Biochemist: The target is a copper ion binding protein from Alphaproteobacteria.

Target sequence: MKFSVPDMSCGHCAATIEKAVKTVDASASVACDLETSLVEIGTSVEQKTIMEAINKAGYEGNYIPVWG

Starting binder: SAFENFLNKTYNKVMNRVMKEEAESEDEMERIFNEVVDEDPEFEKEAAIYFNMARALIKRNAPDIPVDGVTSVDELRTAMGKFFARKLKADLSQ

Modelled complex:
């Protein structure tokens, strides 16, 4: 799943987001791209729970849906 | 694409409100969609710009939502509300 996190501007921000996601799912894969402000997350945990984790960490997480 | 940016922005405004209100049904999500778009002064203009693309998207992904006779933004937003509610509920359920 992908999120846009416009406030993610540095490696500290990316590390905070990764920690928040892995607190919810320790086996999750988290890839942050600071140039695009995108976070790609590989998890079996529901989108709502991941979005809540990012928001609770203090960041605006905007889910990027697949439209088809 | 500019069309996907329009869709994504609208989707996230509605999703944020759905989560805040803890809405669970498609009917509730459709109501929230209508409230969000009523509050958005740019929606009508953007829906007019992307009218054919939005209609094609709905026809392709939700053919049971009738769009072939849709010729106005008001009719399109009704179809988009049903489409978005279905999409939101599916995405929240995984």

Structural biologist: All structures and outcomes here are computed, and none has been confirmed by experiment.

Biochemist: With the starting binder as the baseline, what do N8H and N12M do in its first helix?

Structural biologist: The pair is predicted to weaken binding. Binder N8 hydrogen-bonds to target W67, while binder N12 lies against target N62 and hydrogen-bonds to the Y63 backbone. The variant has no reliable placement, so its contacts are unknown, but methionine is a poor stand-in for a hydrogen-bonding amide.

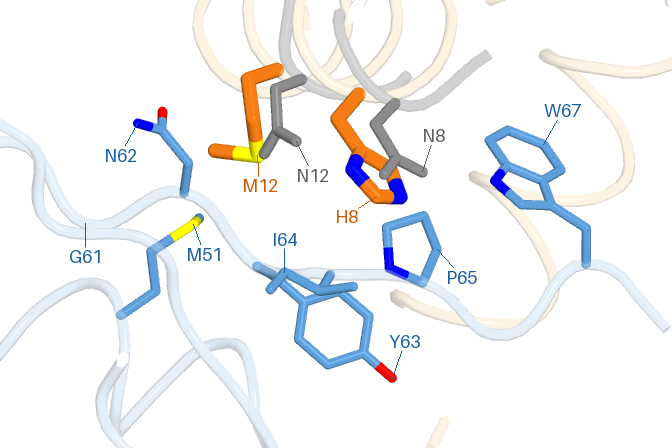
N8H and N12M near target N62, Y63 and W67, with old side chains gray, new ones orange and target residues blue. These views use one predicted model apiece and draw its polar contacts as dashes; the text goes by what most predictions agree on, which may be fewer bonds.

Biochemist: What about L7S in helix 1 with K87S in helix 4?

Structural biologist: That variant is predicted to bind worse. L7 rests on target W67, and K87 hydrogen-bonds to the target's V66 backbone. Serine is probably too short for either job, though the new pose is uncertain.

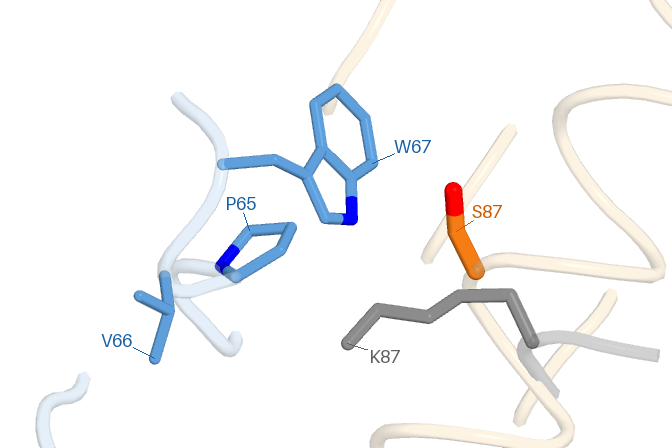
K87S beside target P65, V66 and W67.

Biochemist: And M19L, further along helix 1?

Structural biologist: Binding is predicted to stay about the same. Methionine covers target K48, M51 and E52; leucine keeps the first two, and binder M15 loses touch with M51. Another nonpolar side chain seems tolerable, but the baseline stands.

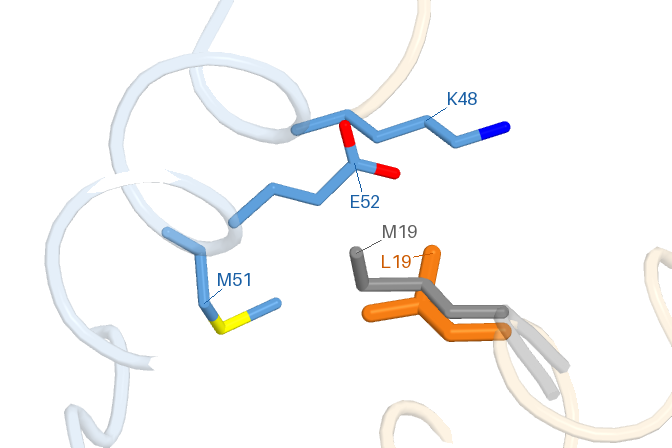
M19L facing target K48, M51 and E52.

Biochemist: How does L7Y fare with Q94N at the binder's tail?

Structural biologist: Together they are predicted to be harmful. Q94 only grazes target V45, E46 and Q47, so I suspect tyrosine crowds W67 where leucine fits. No dependable pose is available to check that.

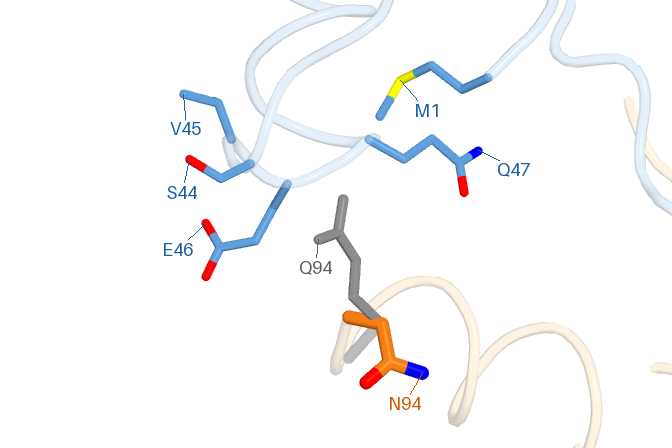
Q94N near target V45, E46 and Q47, with the variant overlaid on the baseline's pose.

Biochemist: What happens with M19K?

Structural biologist: It is predicted to weaken binding. The variant cannot be placed with confidence, but a positive charge may sit badly beside target K48 and nonpolar M51, even with E52 nearby.

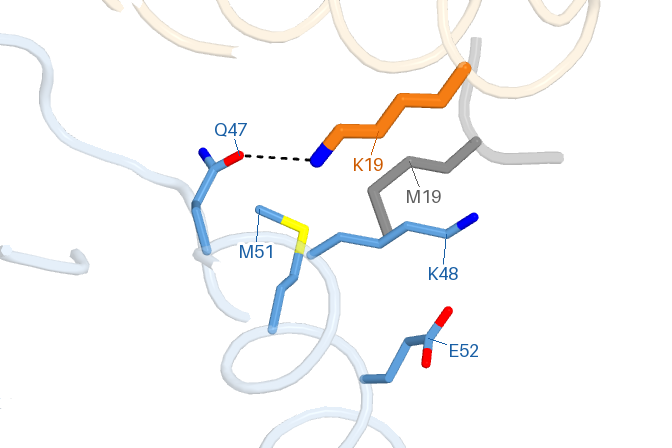
M19K among target K48, M51 and E52.

Biochemist: Suppose the step is L7F with K87F?

Structural biologist: The binder is predicted to bind worse, and its position becomes unclear. Phenylalanine cannot make lysine's hydrogen bond to target V66, and a ring at position 7 may fit poorly against W67. Either could be responsible.

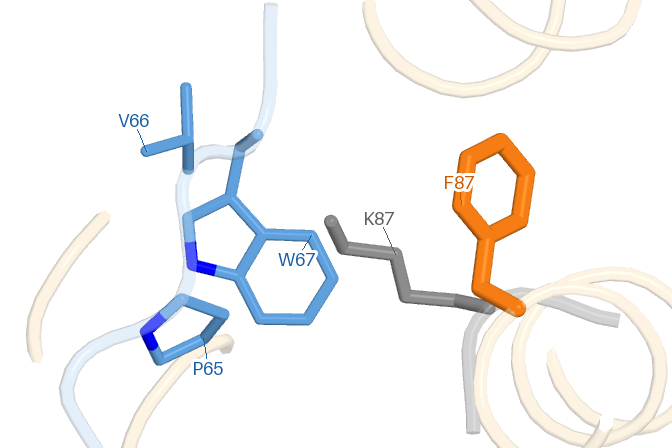
K87F beside target V66 and W67, with the variant overlaid on the baseline's pose.

Biochemist: And L7Y with Y11R, one helical turn apart?

Structural biologist: These are predicted to be harmful. Binder Y11 lies across target Y63, P65 and W67, a patch of rings that plausibly suits an aromatic partner more than a charged one. The new arrangement is unresolved, and L7Y may share the blame.

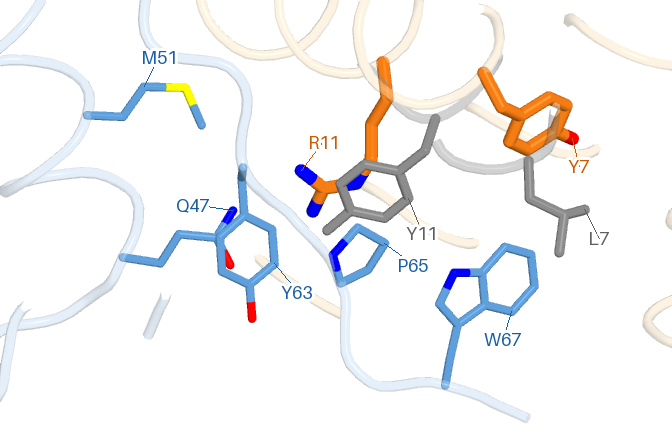
Y11R and L7Y near target Y63, P65 and W67.

Biochemist: What comes of Y11F with M19N?

Structural biologist: This step is predicted to strengthen binding, and it becomes the baseline. F11 keeps all three ring contacts without a hydroxyl, while N19 retains only target K48. Binder M15 now touches target Y63 and binder D91 hydrogen-bonds to it, although the N12 contact with target N62 and the L92 contact with target K48 lapse. Dropping the hydroxyl may help the binder settle around Y63, but the substitutions aren't separated.

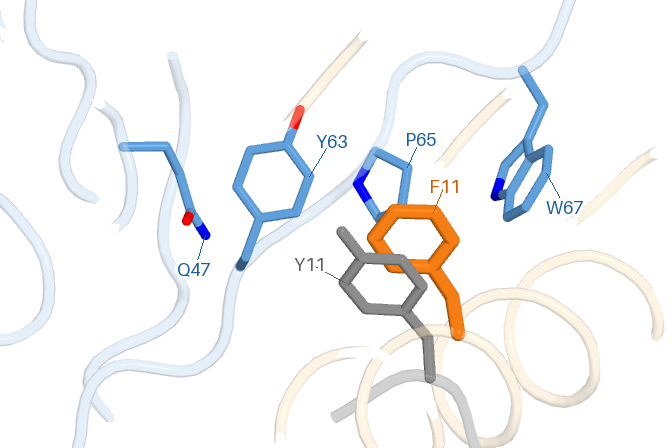
Y11F against target Y63, P65 and W67.

Biochemist: Does S93N, at the end of helix 4, matter?

Structural biologist: It is predicted to be harmless, with no gain either. Neither side chain makes lasting contact with the target, and S93 stays.

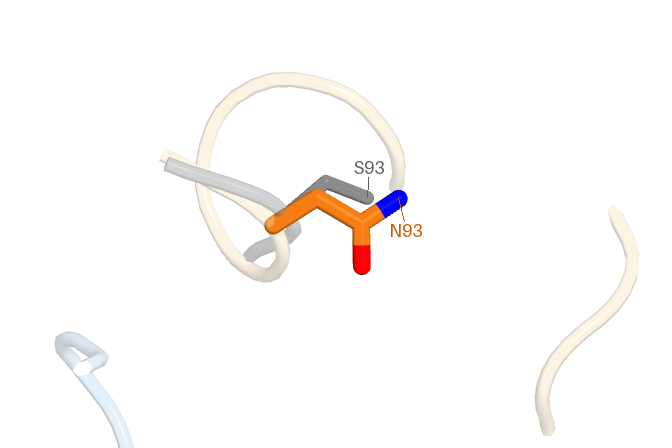
S93N, with no target residue close enough to show.

Biochemist: How about M15Q, N52D and L92M, in helices 1, 3 and 4?

Structural biologist: The trio is predicted to bind much better, and all three are carried forward. Q15 still lies on target M51 and trades methionine's Y63 contact for a hydrogen bond to Q47. Where L92 just brushed Q47, M92 rests on target K48 and forms a backbone-to-backbone hydrogen bond with it. Binder Q94 gains a similar bond with Q47, and N12 regains target N62.

Biochemist: Which substitution is responsible?

Structural biologist: None is isolated. Position 52 makes no consistent target contact before or after, so I infer that the benefit comes from securing the start of the target's helix.

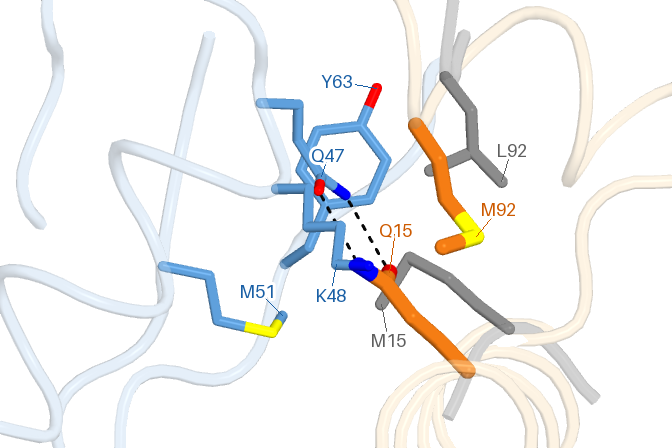
M15Q and L92M around target Q47, K48, M51 and Y63.

Biochemist: What do N16D in helix 1 and N61D in helix 3 do?

Structural biologist: They are predicted to weaken binding sharply. Position 16 loses its faint touch on target M51. D61 keeps a hydrogen bond to the target's G68 backbone but no longer packs there. Binder R60 loses its bond to G68, M92 its bond to K48, and N12 its N62 contact. G68 ends the modelled chain, so its carboxylate might repel an aspartate.

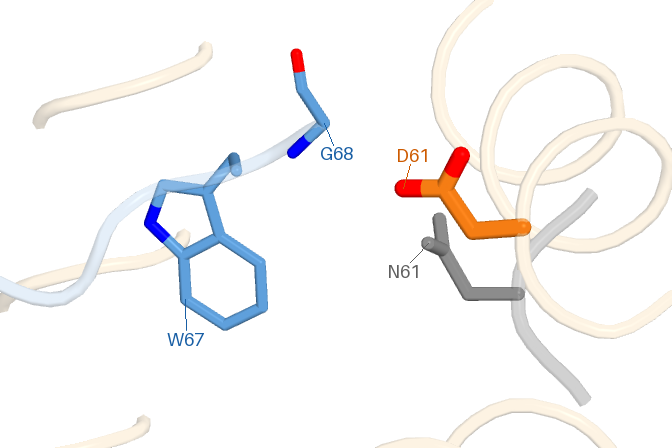
N61D beside target W67 and G68.

Biochemist: And N12D, Q15I and Q94L together?

Structural biologist: That combination is predicted to be very harmful. Hydrogen bonds vanish from binder 12 to the target's Y63 backbone, from 15 and 94 to Q47, and from M92 to K48, leaving the new residues only skimming the surface. Aspartate lacks asparagine's donor group and isoleucine has no polar tip, which may explain part of the loss.

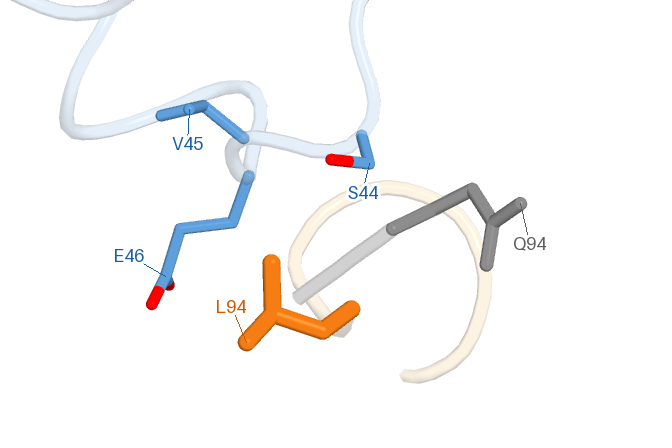
Q94L near target S44, V45 and E46.

Biochemist: What if N19M restores the original residue?

Structural biologist: It is predicted to bind better, giving a new baseline. Asparagine by now hardly reaches target K48 and M51, whereas the longer methionine spans both and E52. Binder N8 also picks up target P65, and N12 packs against Y63. This suggests the earlier paired gain came from Y11F, though the background has changed.

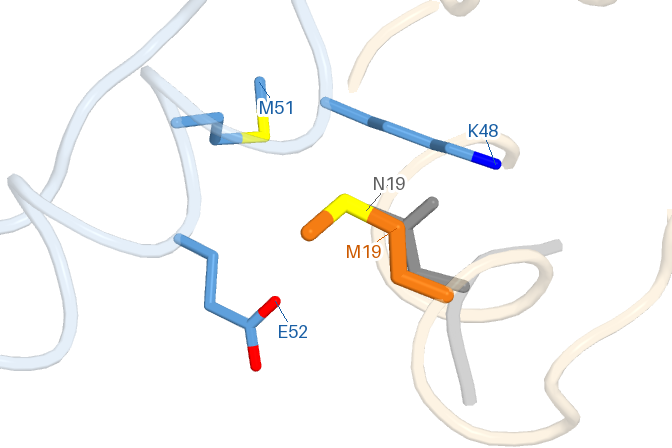
N19M alongside target K48, M51 and E52.

Biochemist: What is the effect of N8L?

Structural biologist: This single substitution is predicted to weaken binding greatly. N8 touches target P65 and hydrogen-bonds to W67; leucine does neither and meets I64 instead. A baseline hydrogen bond from binder Q94 to target Y63 also disappears. Even beside these rings, a polar partner seems necessary.

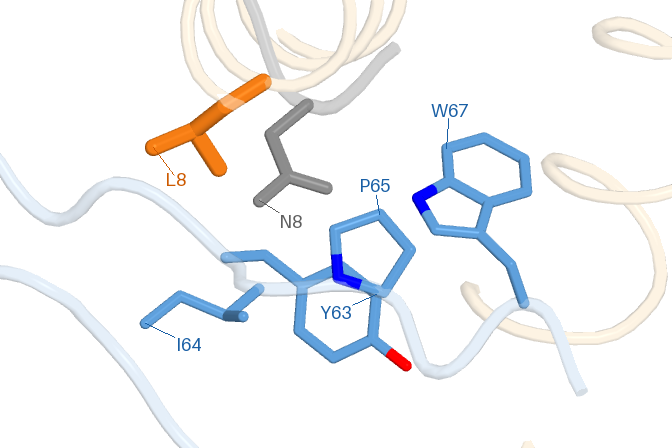
N8L near target I64, P65 and W67.

Biochemist: How do N8D, N16D and Q94K compare?

Structural biologist: They are predicted to bind worse than the baseline. D8 preserves both of asparagine's contacts, and position 16 still just grazes target M51. K94 keeps the backbone bond to target Q47 but loses the bond to Y63. So little changes that the contacts don't settle the cause; the new charges may contribute.

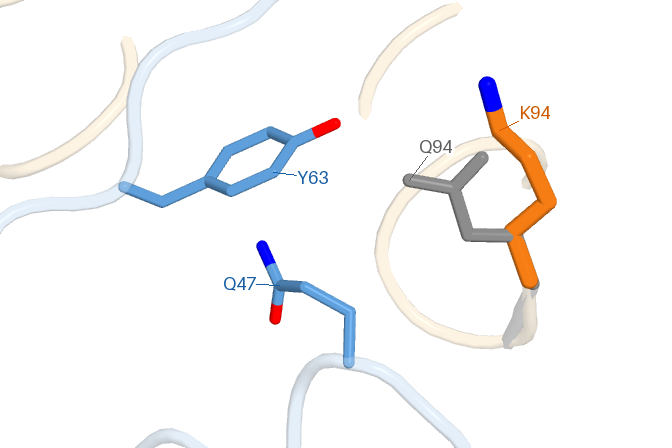
Q94K beside target Q47 and Y63.

Biochemist: And S93Y with Q94T?

Structural biologist: The pair is predicted to be neutral, so it isn't kept. Y93 leans on target K48, where serine only brushed E46. T94 holds the backbone bond to Q47 but gives up Y63. Either the changes offset each other or neither matters much.

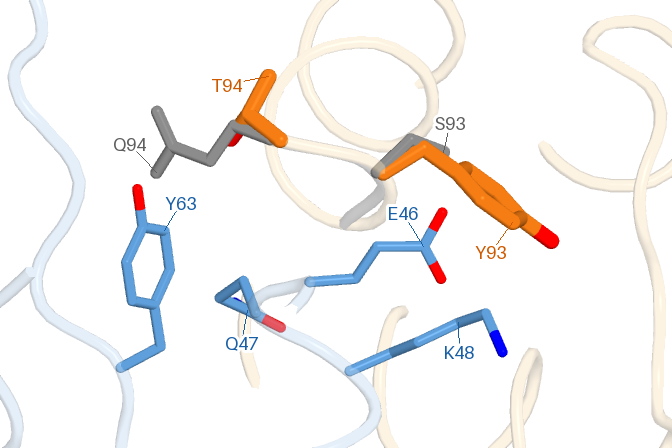
S93Y and Q94T near target E46, Q47, K48 and Y63.

Biochemist: What does D91N do in helix 4?

Structural biologist: It is predicted to be severely harmful. N91 still touches target Y63, but the hydrogen bond is gone. Binder N12 also loses both its Y63 interactions, and N8 loses P65. A carboxylate is a stronger acceptor than an amide, so D91 probably holds the tyrosine where helix 1 can meet it.

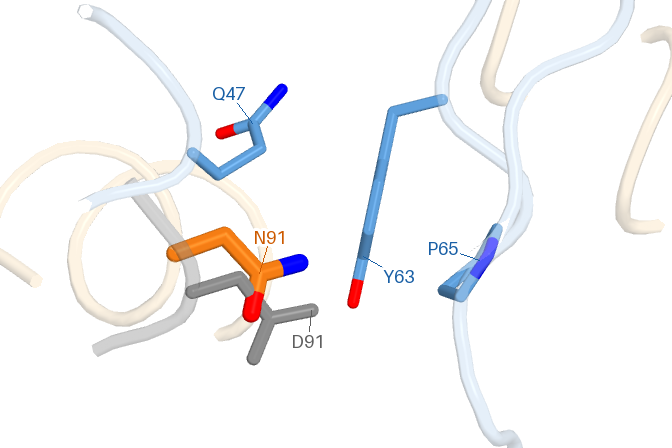
D91N beside target Q47, Y63 and P65.

Biochemist: What about E4D with L7Y?

Structural biologist: The variant is predicted to bind far worse, with no trustworthy pose. E4 has only a glancing contact with target W67, whereas L7 sits against it. Every variant replacing L7 is predicted to weaken binding, which points to leucine's fit, although it is never changed alone.

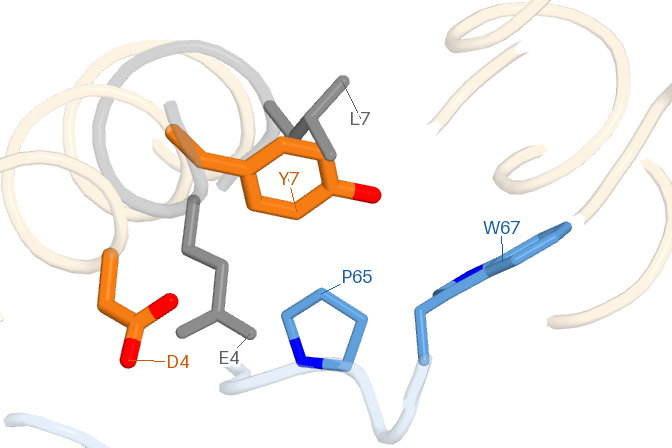
E4D and L7Y near target P65 and W67.

Biochemist: Which design comes out best overall?

Structural biologist: The one carrying Y11F, M15Q, N52D and L92M, with M19 restored. It is predicted to bind far better than the starting binder, with a confidently modelled interface.

Final binder: SAFENFLNKTFNKVQNRVMKEEAESEDEMERIFNEVVDEDPEFEKEAAIYFDMARALIKRNAPDIPVDGVTSVDELRTAMGKFFARKLKADMSQ

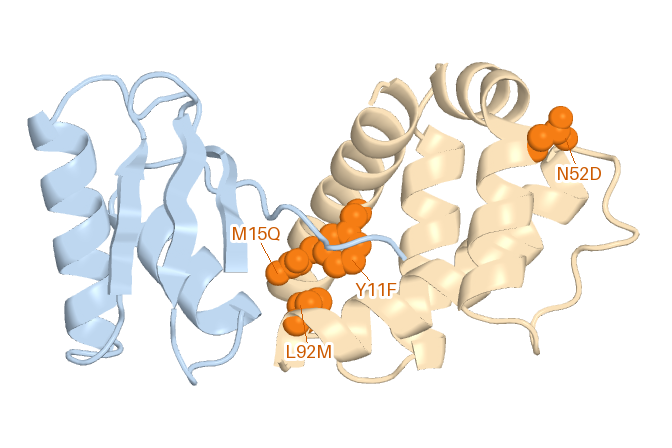
The final complex, with the target pale blue, the binder pale orange and side chains that differ from the start as orange spheres.

Biochemist: So what does this target want from a binder?

Structural biologist: The predictions favor a nonpolar cradle for target W67, built from binder L7, F11, L57, F83 and F84, with F11 also covering Y63 and P65. Around it they favor specific hydrogen bonds: N8 to W67, N12 to the Y63 backbone, acidic D91 to Y63, and K87, R60 and N61 to the backbone of the target's tail. At the target's helix, they favor polar Q15 reaching Q47, a long nonpolar residue at 19 over K48 and M51, and backbone pairing from M92 and Q94. Position 93 appears tolerant.

The clearest things to avoid are leucine at 8, lysine at 19 and asparagine at 91. On weaker evidence from combined substitutions, the predictions also disfavor replacing L7, N12, Q15 or K87, putting arginine at 11, and placing aspartate at 16 or 61.